Substitutions in a minibinder against a WYL domain-containing protein

The target is a WYL domain-containing protein, possibly just one domain of it. Its site consists mainly of β-strands, where hydrophobic side chains lie among charged ones.

Target sequence: MKILAEPIDAIVKFKGKEKPIPYKFRYSDAYGRLQEVRVDRILFCDEIKIAGIRALVYRCQSIVNGVEKLYELKYIVPECRWELYKM

The starting design is a helical minibinder of 91 residues: NPEEEEEQEEYERFRRRMYDFLERLREELREKSPREIRRLARLYLEVVEEVFEDKFEYYRRNPRVLRQLRRLQREITREIRRIEREALRRQ

The two are predicted to dock like this:
């Protein structure tokens, strides 16, 4: 996978104190077009700390335009923001 | 060293999450066809390989954690294959 670290807009469910569950997001592809991706499967969720900043890492799978895509979403906890980190 | 001890604690939490993942995998495979069981097992083996590659880089300066990660990767890989065989046997 290639590191993109693209800021994204995401639709996310917060259920009490549980980890957020991303449902859908939008990113800009190599041609500058907005792509909307439904999160079909969350394969694994991990926690990391980078320079003292807590982040949640979601390894996901989706079918995008008939093609299986593996990707990584990152939630930067103190900033309450999402990145498409690797694809 | 305090940084290395914090990293050991992070590793211990990661180890627990890996075993929680294995339990979820067992549950997920119960209702799957043999074709889906084989496909998902392959997919998760690929994901595990990538997860551990990132962990090796993250902990590159901590030999104690790196040794534990190498052992854990072998354990998790073996368990995924074992879970696959068990699920296929029940079909």
């Amino acid at each position: 996978m290639k590191i993109l670290a693209e800021p994204i807009d995401a639709i996310v469910k917060f259920k009490g104190k549980e980890k957020p569950i991303p449902y859908k997001f939008r990113y800009s592809d190599a041609y500058g077009r907005l792509q909307e991706v439904r999160v079909d499967r969350i394969l694994f969720c991990d926690e990391i700390k980078i320079a003292g900043i807590r982040a949640l890492v979601y390894r996901c799978q989706s079918i995008v335009n008939g093609v299986e895509k593996l990707y990584e979403l990152k939630y930067i906890v103190p900033e309450c923001r999402w990145e498409l980190y690797k694809m | 060293n305090p940084e290395e001890e914090e990293e050991q604690e992070e590793y211990e939490r990661f180890r627990r999450r890996m075993y929680d993942f294995l339990e979820r995998l067992r549950e997920e495979l119960r209702e799957k066809s043999p074709r889906e069981i084989r496909r998902l097992a392959r997919l998760y083996l690929e994901v595990v390989e990538e997860v551990f590659e990132d962990k090796f880089e993250y902990y590159r300066r901590n030999p104690r954690v790196l040794r534990q990660l190498r052992r854990l990767q072998r354990e998790i890989t073996r368990e995924i294959r074992r879970i696959e065989r068990e699920a296929l046997r029940r079909q």

At the start, the binder's first helix sets F14, M18 and F21 against target F44, while its second runs past target L43, R59 and L70. Both chains have an L43, so we need to keep the two apart. All structures and binding effects here are computed predictions, and none is an experimental result.

1. The first round makes L40→I and V51→S in helix 2, and comes out ahead in the prediction. Binder position 40 stops touching target R41. At 51, the valine's packing against target F44 and R59 gives way to a hydrogen bond from serine to R59. A hydroxyl plausibly suits that charged neighbour, though either substitution could be responsible. Both enter the running best.

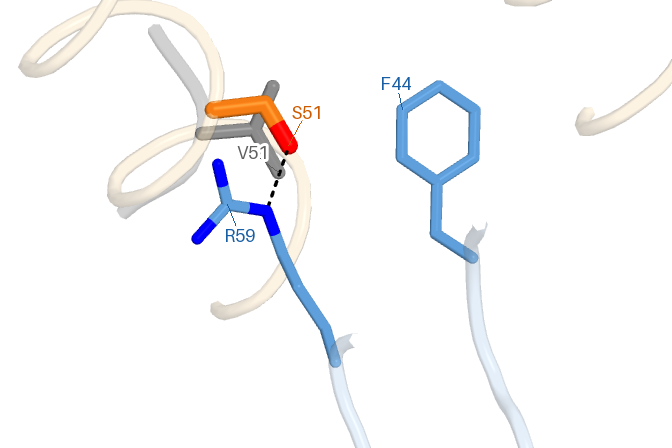
Binder V51→S near target F44 and R59, with the old side chain gray, the new one orange and target residues blue. Here and below, any dashes link polar atoms that lie close in one sampled model; the discussion ignores those that don't recur across predictions.

2. With V47→Y and E50→Y in helix 2, predicted binding is far weaker. Binder V47 had rested on target L43 and F44, while E50 touched target M1 and R59 and paired with K86. The variant cannot be placed reliably, so crowding by the large rings is only an inference. Neither is kept.

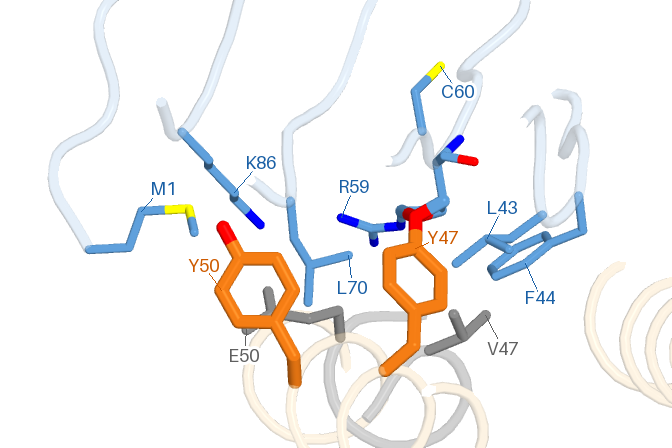
Binder V47→Y and E50→Y, with target residues including L43, F44, R59 and K86.

3. Next come E10→D and F14→I in helix 1, and the design is far inferior by the score. Binder E10 only grazed target K49, whereas F14 lay against target F44 and D46. Losing the aromatic ring seems the likelier cause, but the substitutions are not separated and no dependable complex emerges. The running best stands.

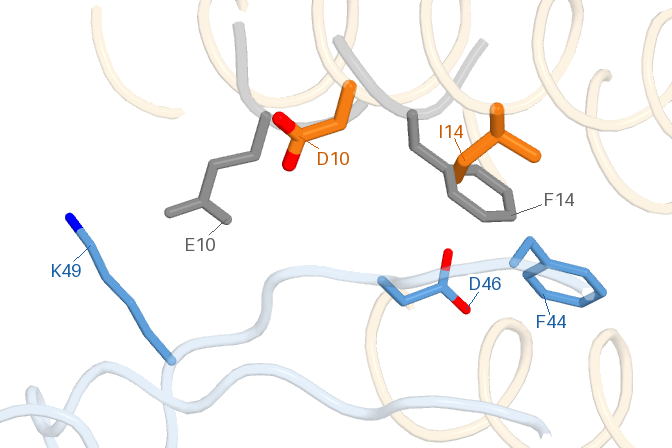
Binder F14→I and E10→D, with target F44, D46 and K49.

4. Combining E50→L and S51→E leaves the prediction about level. The leucine gives up a salt bridge to target K86, escapes the like charge of E72, and lies against R59 and M87. The new glutamate at 51 pairs with target R59 but itself approaches E72. These gains and costs may cancel, and the pair is not adopted.

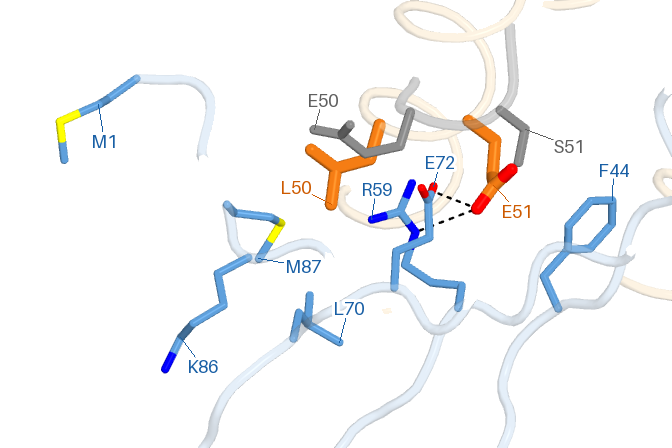
Binder E50→L and S51→E, with target residues including R59, E72, K86 and M87.

5. This round makes F21→M alone in helix 1, and predicted binding is much stronger. Both side chains contact target F44, but the surroundings shift. Binder R17, L43 and Y44 gain contacts with target E47, Q61 and L43, respectively. Binder R24 loses its hydrogen bonds to the target backbone, along with its proximity to the positive target R41. Flexible methionine may let the helices settle better than the rigid ring does. M21 joins the running best.

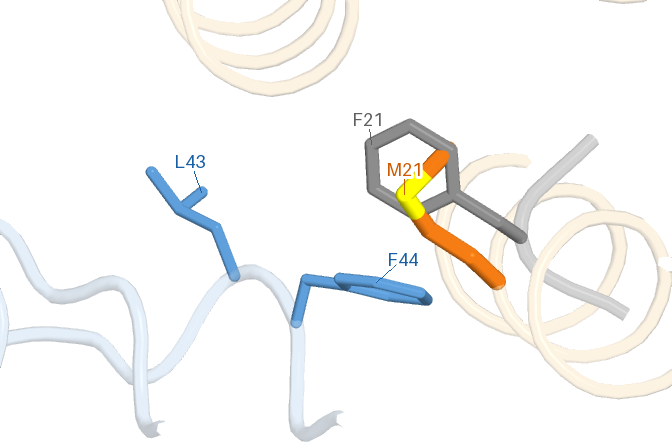
Binder F21→M beside target L43 and F44.

6. For E46→Q and K55→L in helix 2, the predicted effect is strongly negative. Glutamine at 46 touches target L70 just as glutamate did. Leucine at 55 cannot replace the lysine's salt bridge to target D46 and finds no lasting partner. That lost charge pair is the likelier explanation, and the variant is set aside.

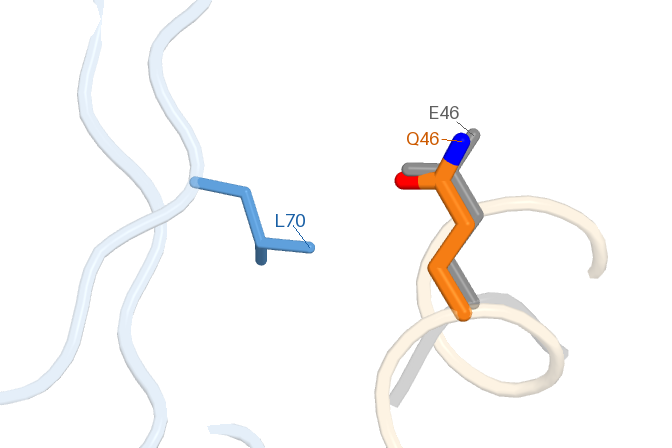
Binder E46→Q beside target L70.

7. The pair Y44→M and Y58→E, also in helix 2, comes out far behind in the prediction. Methionine preserves the contact with target L43. Binder Y58 had hydrogen-bonded to the backbone of target K49, whereas glutamate merely brushes I48 and K49. Packing against target Q61, L70 and M1 also diminishes, despite new salt bridges elsewhere. One or both tyrosines may help seat this helix, and both stay.

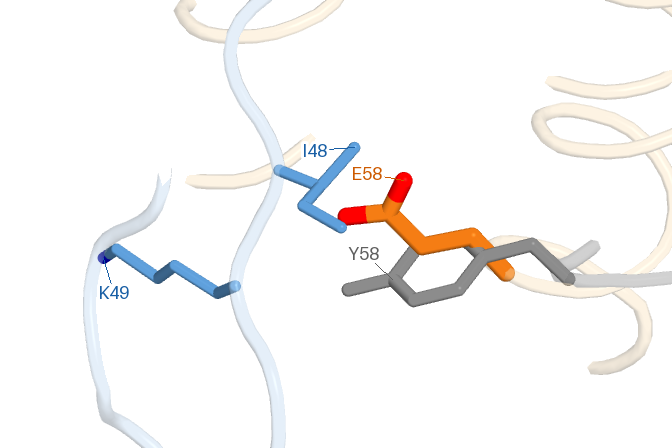
Binder Y58→E near target I48 and K49.

8. Now E46→Q appears alone, and predicted binding is essentially unchanged. The contact with target L70 persists, so it apparently needs no negative charge. This points to K55→L, alone or in combination, as the source of the loss in round 6. The running best keeps E46.

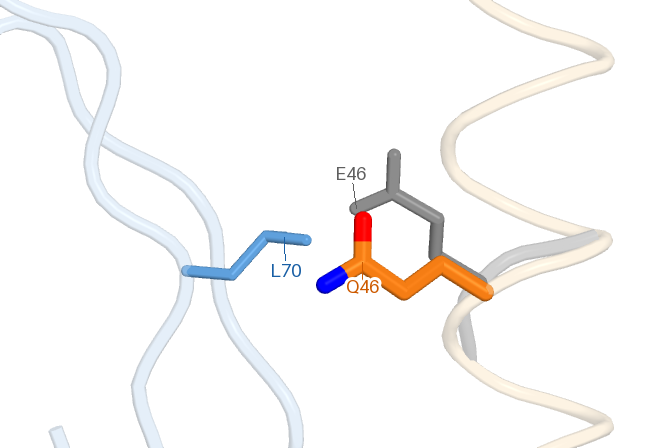
Binder E46→Q, shown with target L70.

9. With R13→G and R24→Q in helix 1, the design is superior by the score. Position 13 has no stable target contact in either form. Arginine at 24 only skimmed target L43 and F44, but glutamine hydrogen-bonds to the backbone of target I42 and L43. Its neutral amide can both donate and accept hydrogen bonds, which suits an exposed strand backbone. That may explain the gain, although it is not tested alone. Both substitutions are carried forward.

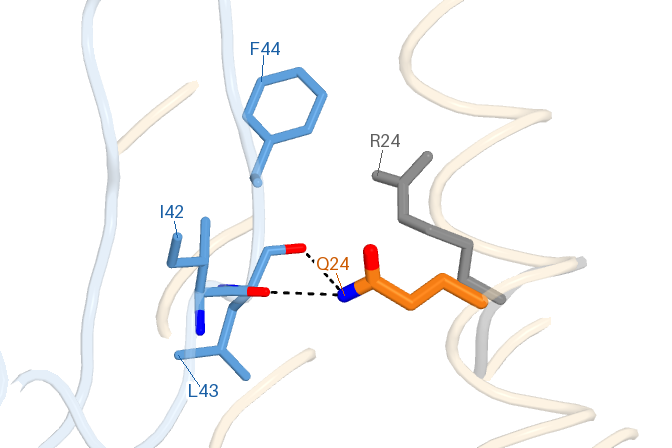
Binder R24→Q alongside target I42, L43 and F44.

10. The substitutions M18→W and Y44→S give weaker predicted binding. Tryptophan still meets target F44, but the small serine hardly reaches target L43, where the tyrosine rested. Binder Q24 also loses its backbone hydrogen bonds. Extra bulk at 18 or reduced bulk at 44 could be shifting the helices, and neither change is retained.

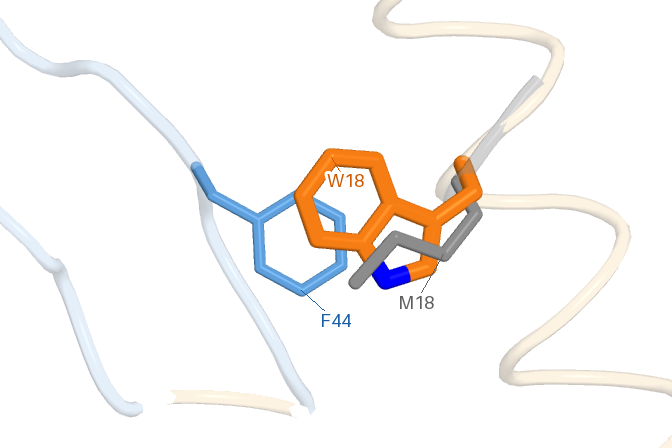
Binder M18→W beside target F44.

11. In helix 3, R90→A makes no appreciable difference to the prediction. Neither side chain holds a contact with the target, which fits a position away from the interface. The running best keeps its arginine.

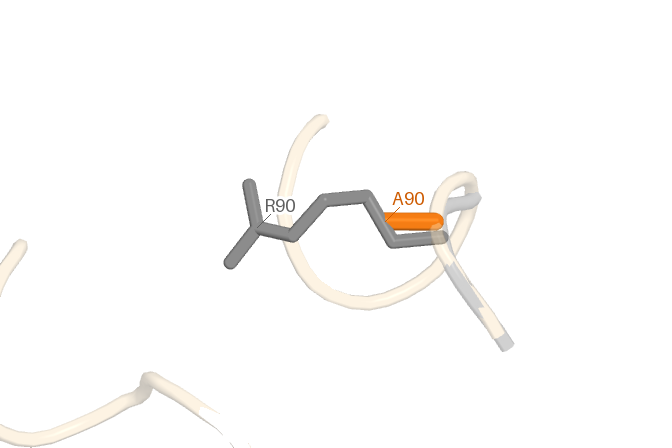
Binder R90→A, with no target residue near enough to be drawn.

12. Together, binder L43→V and Y44→M have a large negative predicted effect. The leucine had reached target Q61, E68 and L70, while the shorter valine contacts target L43 and L70. Methionine again stays on target L43, and binder Q24 loses its backbone hydrogen bonds. Reduced reach at 43 may matter, but Y44→M also featured in round 7 and could share the blame. Both are dropped.

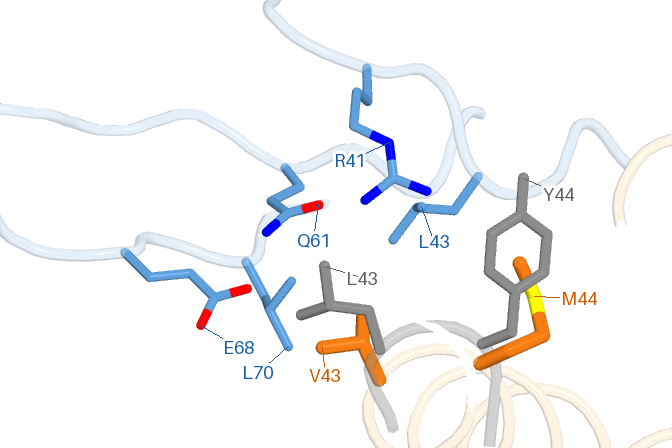
Binder L43→V and Y44→M, with target R41, L43, Q61, E68 and L70.

13. Binder L43→E, on its own, is inferior by the score. Glutamate forms a salt bridge with target R41, but it sacrifices the packing against Q61, E68 and L70 and brings a negative charge near E68. Hydrophobic contact seems worth more here than the added charge pair, and leucine remains.

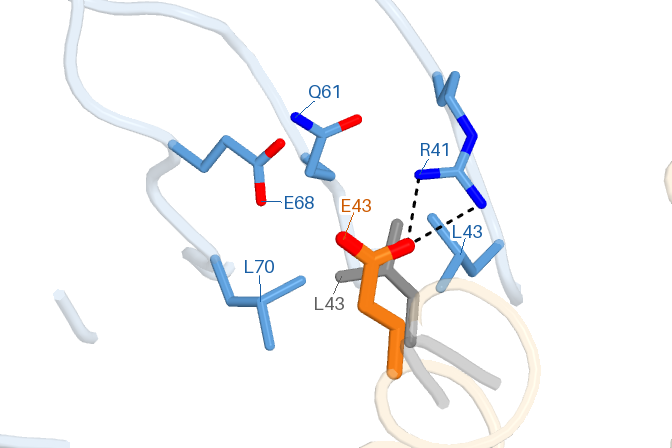
Binder L43→E among target R41, L43, Q61, E68 and L70.

14. This round combines Q24→E and D54→E, and it comes out behind in the prediction. At 24, glutamate lacks the amide's hydrogen-bond donor, and the bonds to the target backbone disappear. At 54, in helix 2, the longer acid keeps the salt bridge to target R59 and stays near E72, but loses K86. Either loss could account for the result, and the running best is unchanged.

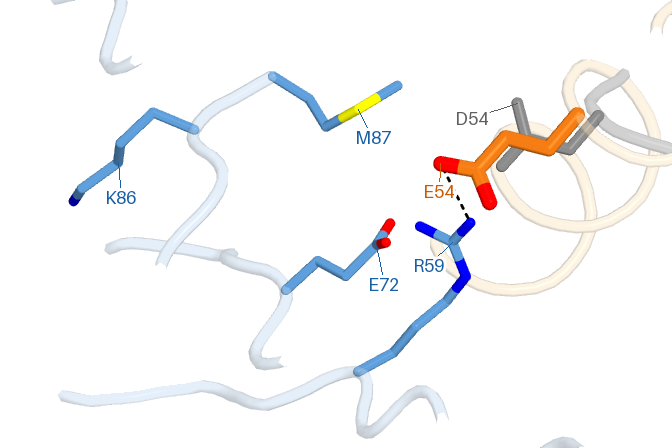
Binder D54→E near target R59, E72, K86 and M87.

15. With binder M21→F and L43→Y, predicted binding is much weaker. The first substitution reverses round 5 at target F44, and the second puts a large ring where leucine met target Q61, E68 and L70. Both could impair the fit, but without a trustworthy bound arrangement there are no new contacts to explain the result. The variant is discarded.

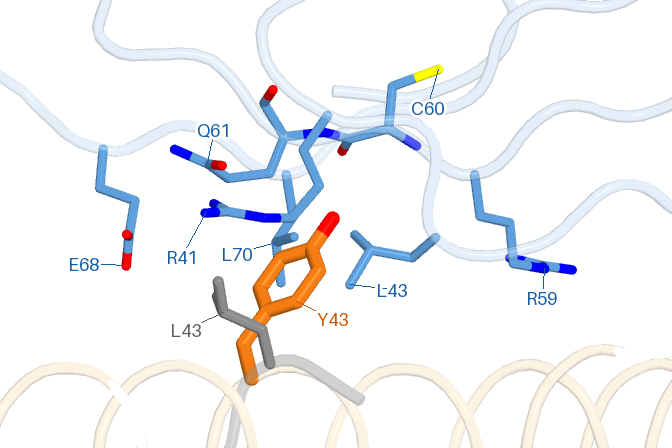
Binder L43→Y, overlaid on the earlier design's pose, with target residues including Q61, E68 and L70.

16. In helix 2, R39→Y is about even with the running best by the score. Arginine formed a salt bridge with target E68 while sitting near the positive R41. Tyrosine removes both charge interactions, lies against E68, and hydrogen-bonds to Q61 and E68. The exchange appears balanced, and R39 is retained.

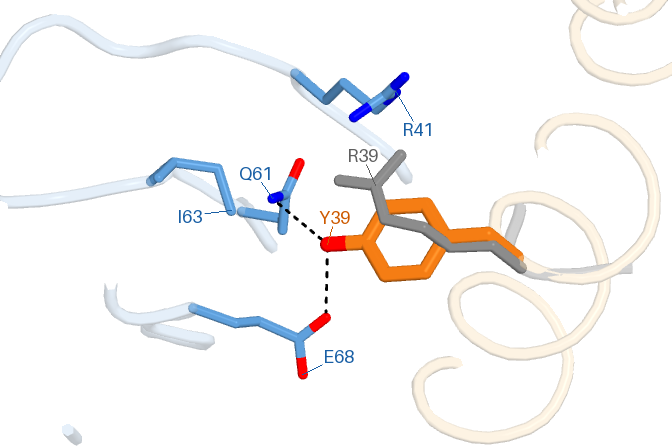
Binder R39→Y near target R41, Q61, I63 and E68.

The best design overall is the one from round 9, carrying R13→G, F21→M, R24→Q, L40→I and V51→S. It comes out far ahead of the start in the prediction, and its interface is modelled with confidence.

Final sequence: NPEEEEEQEEYEGFRRRMYDMLEQLREELREKSPREIRRIARLYLEVVEESFEDKFEYYRRNPRVLRQLRRLQREITREIRRIEREALRRQ

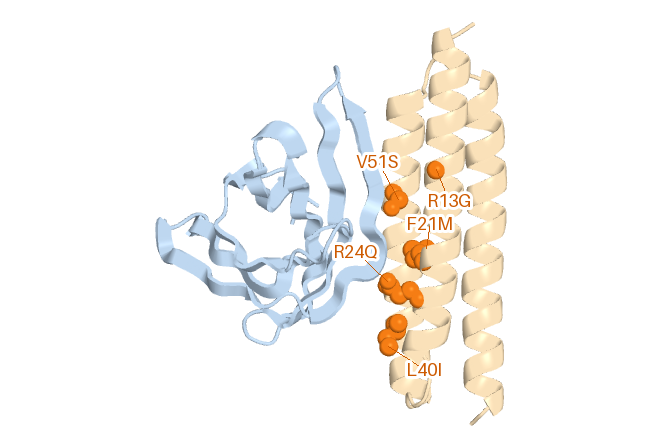
The final complex, with the target pale blue, the binder pale orange and side chains that differ from the start as orange spheres.

So what does this target want? The predictions favor a hydrophobic centre with carefully sized side chains. Binder F14, M18 and M21 gather around target F44, binder Y44 and V47 cover target L43, and binder L43 reaches target Q61, E68 and L70. The clearest evidence, from single substitutions, favors methionine over phenylalanine at 21 and leucine over glutamate at 43.

Around that centre, they favor matched polar partners, although this evidence comes from paired substitutions. Binder Q24 offers an amide to the strand backbone, S51 offers a hydroxyl to target R59, and Y58 bonds to the backbone of target K49. Binder D54 pairs with target R59 and K86, and binder K55 with target D46. Positions 39, 46 and 90 tolerate the alternatives tried alone.

The predictions argue against designs that put large rings at binder positions 43, 47 and 50, remove the aromatic residues at 14, 44 and 58, or give up the amide at 24 or the positive charge at 55. Since those changes all come in pairs, their individual costs remain uncertain.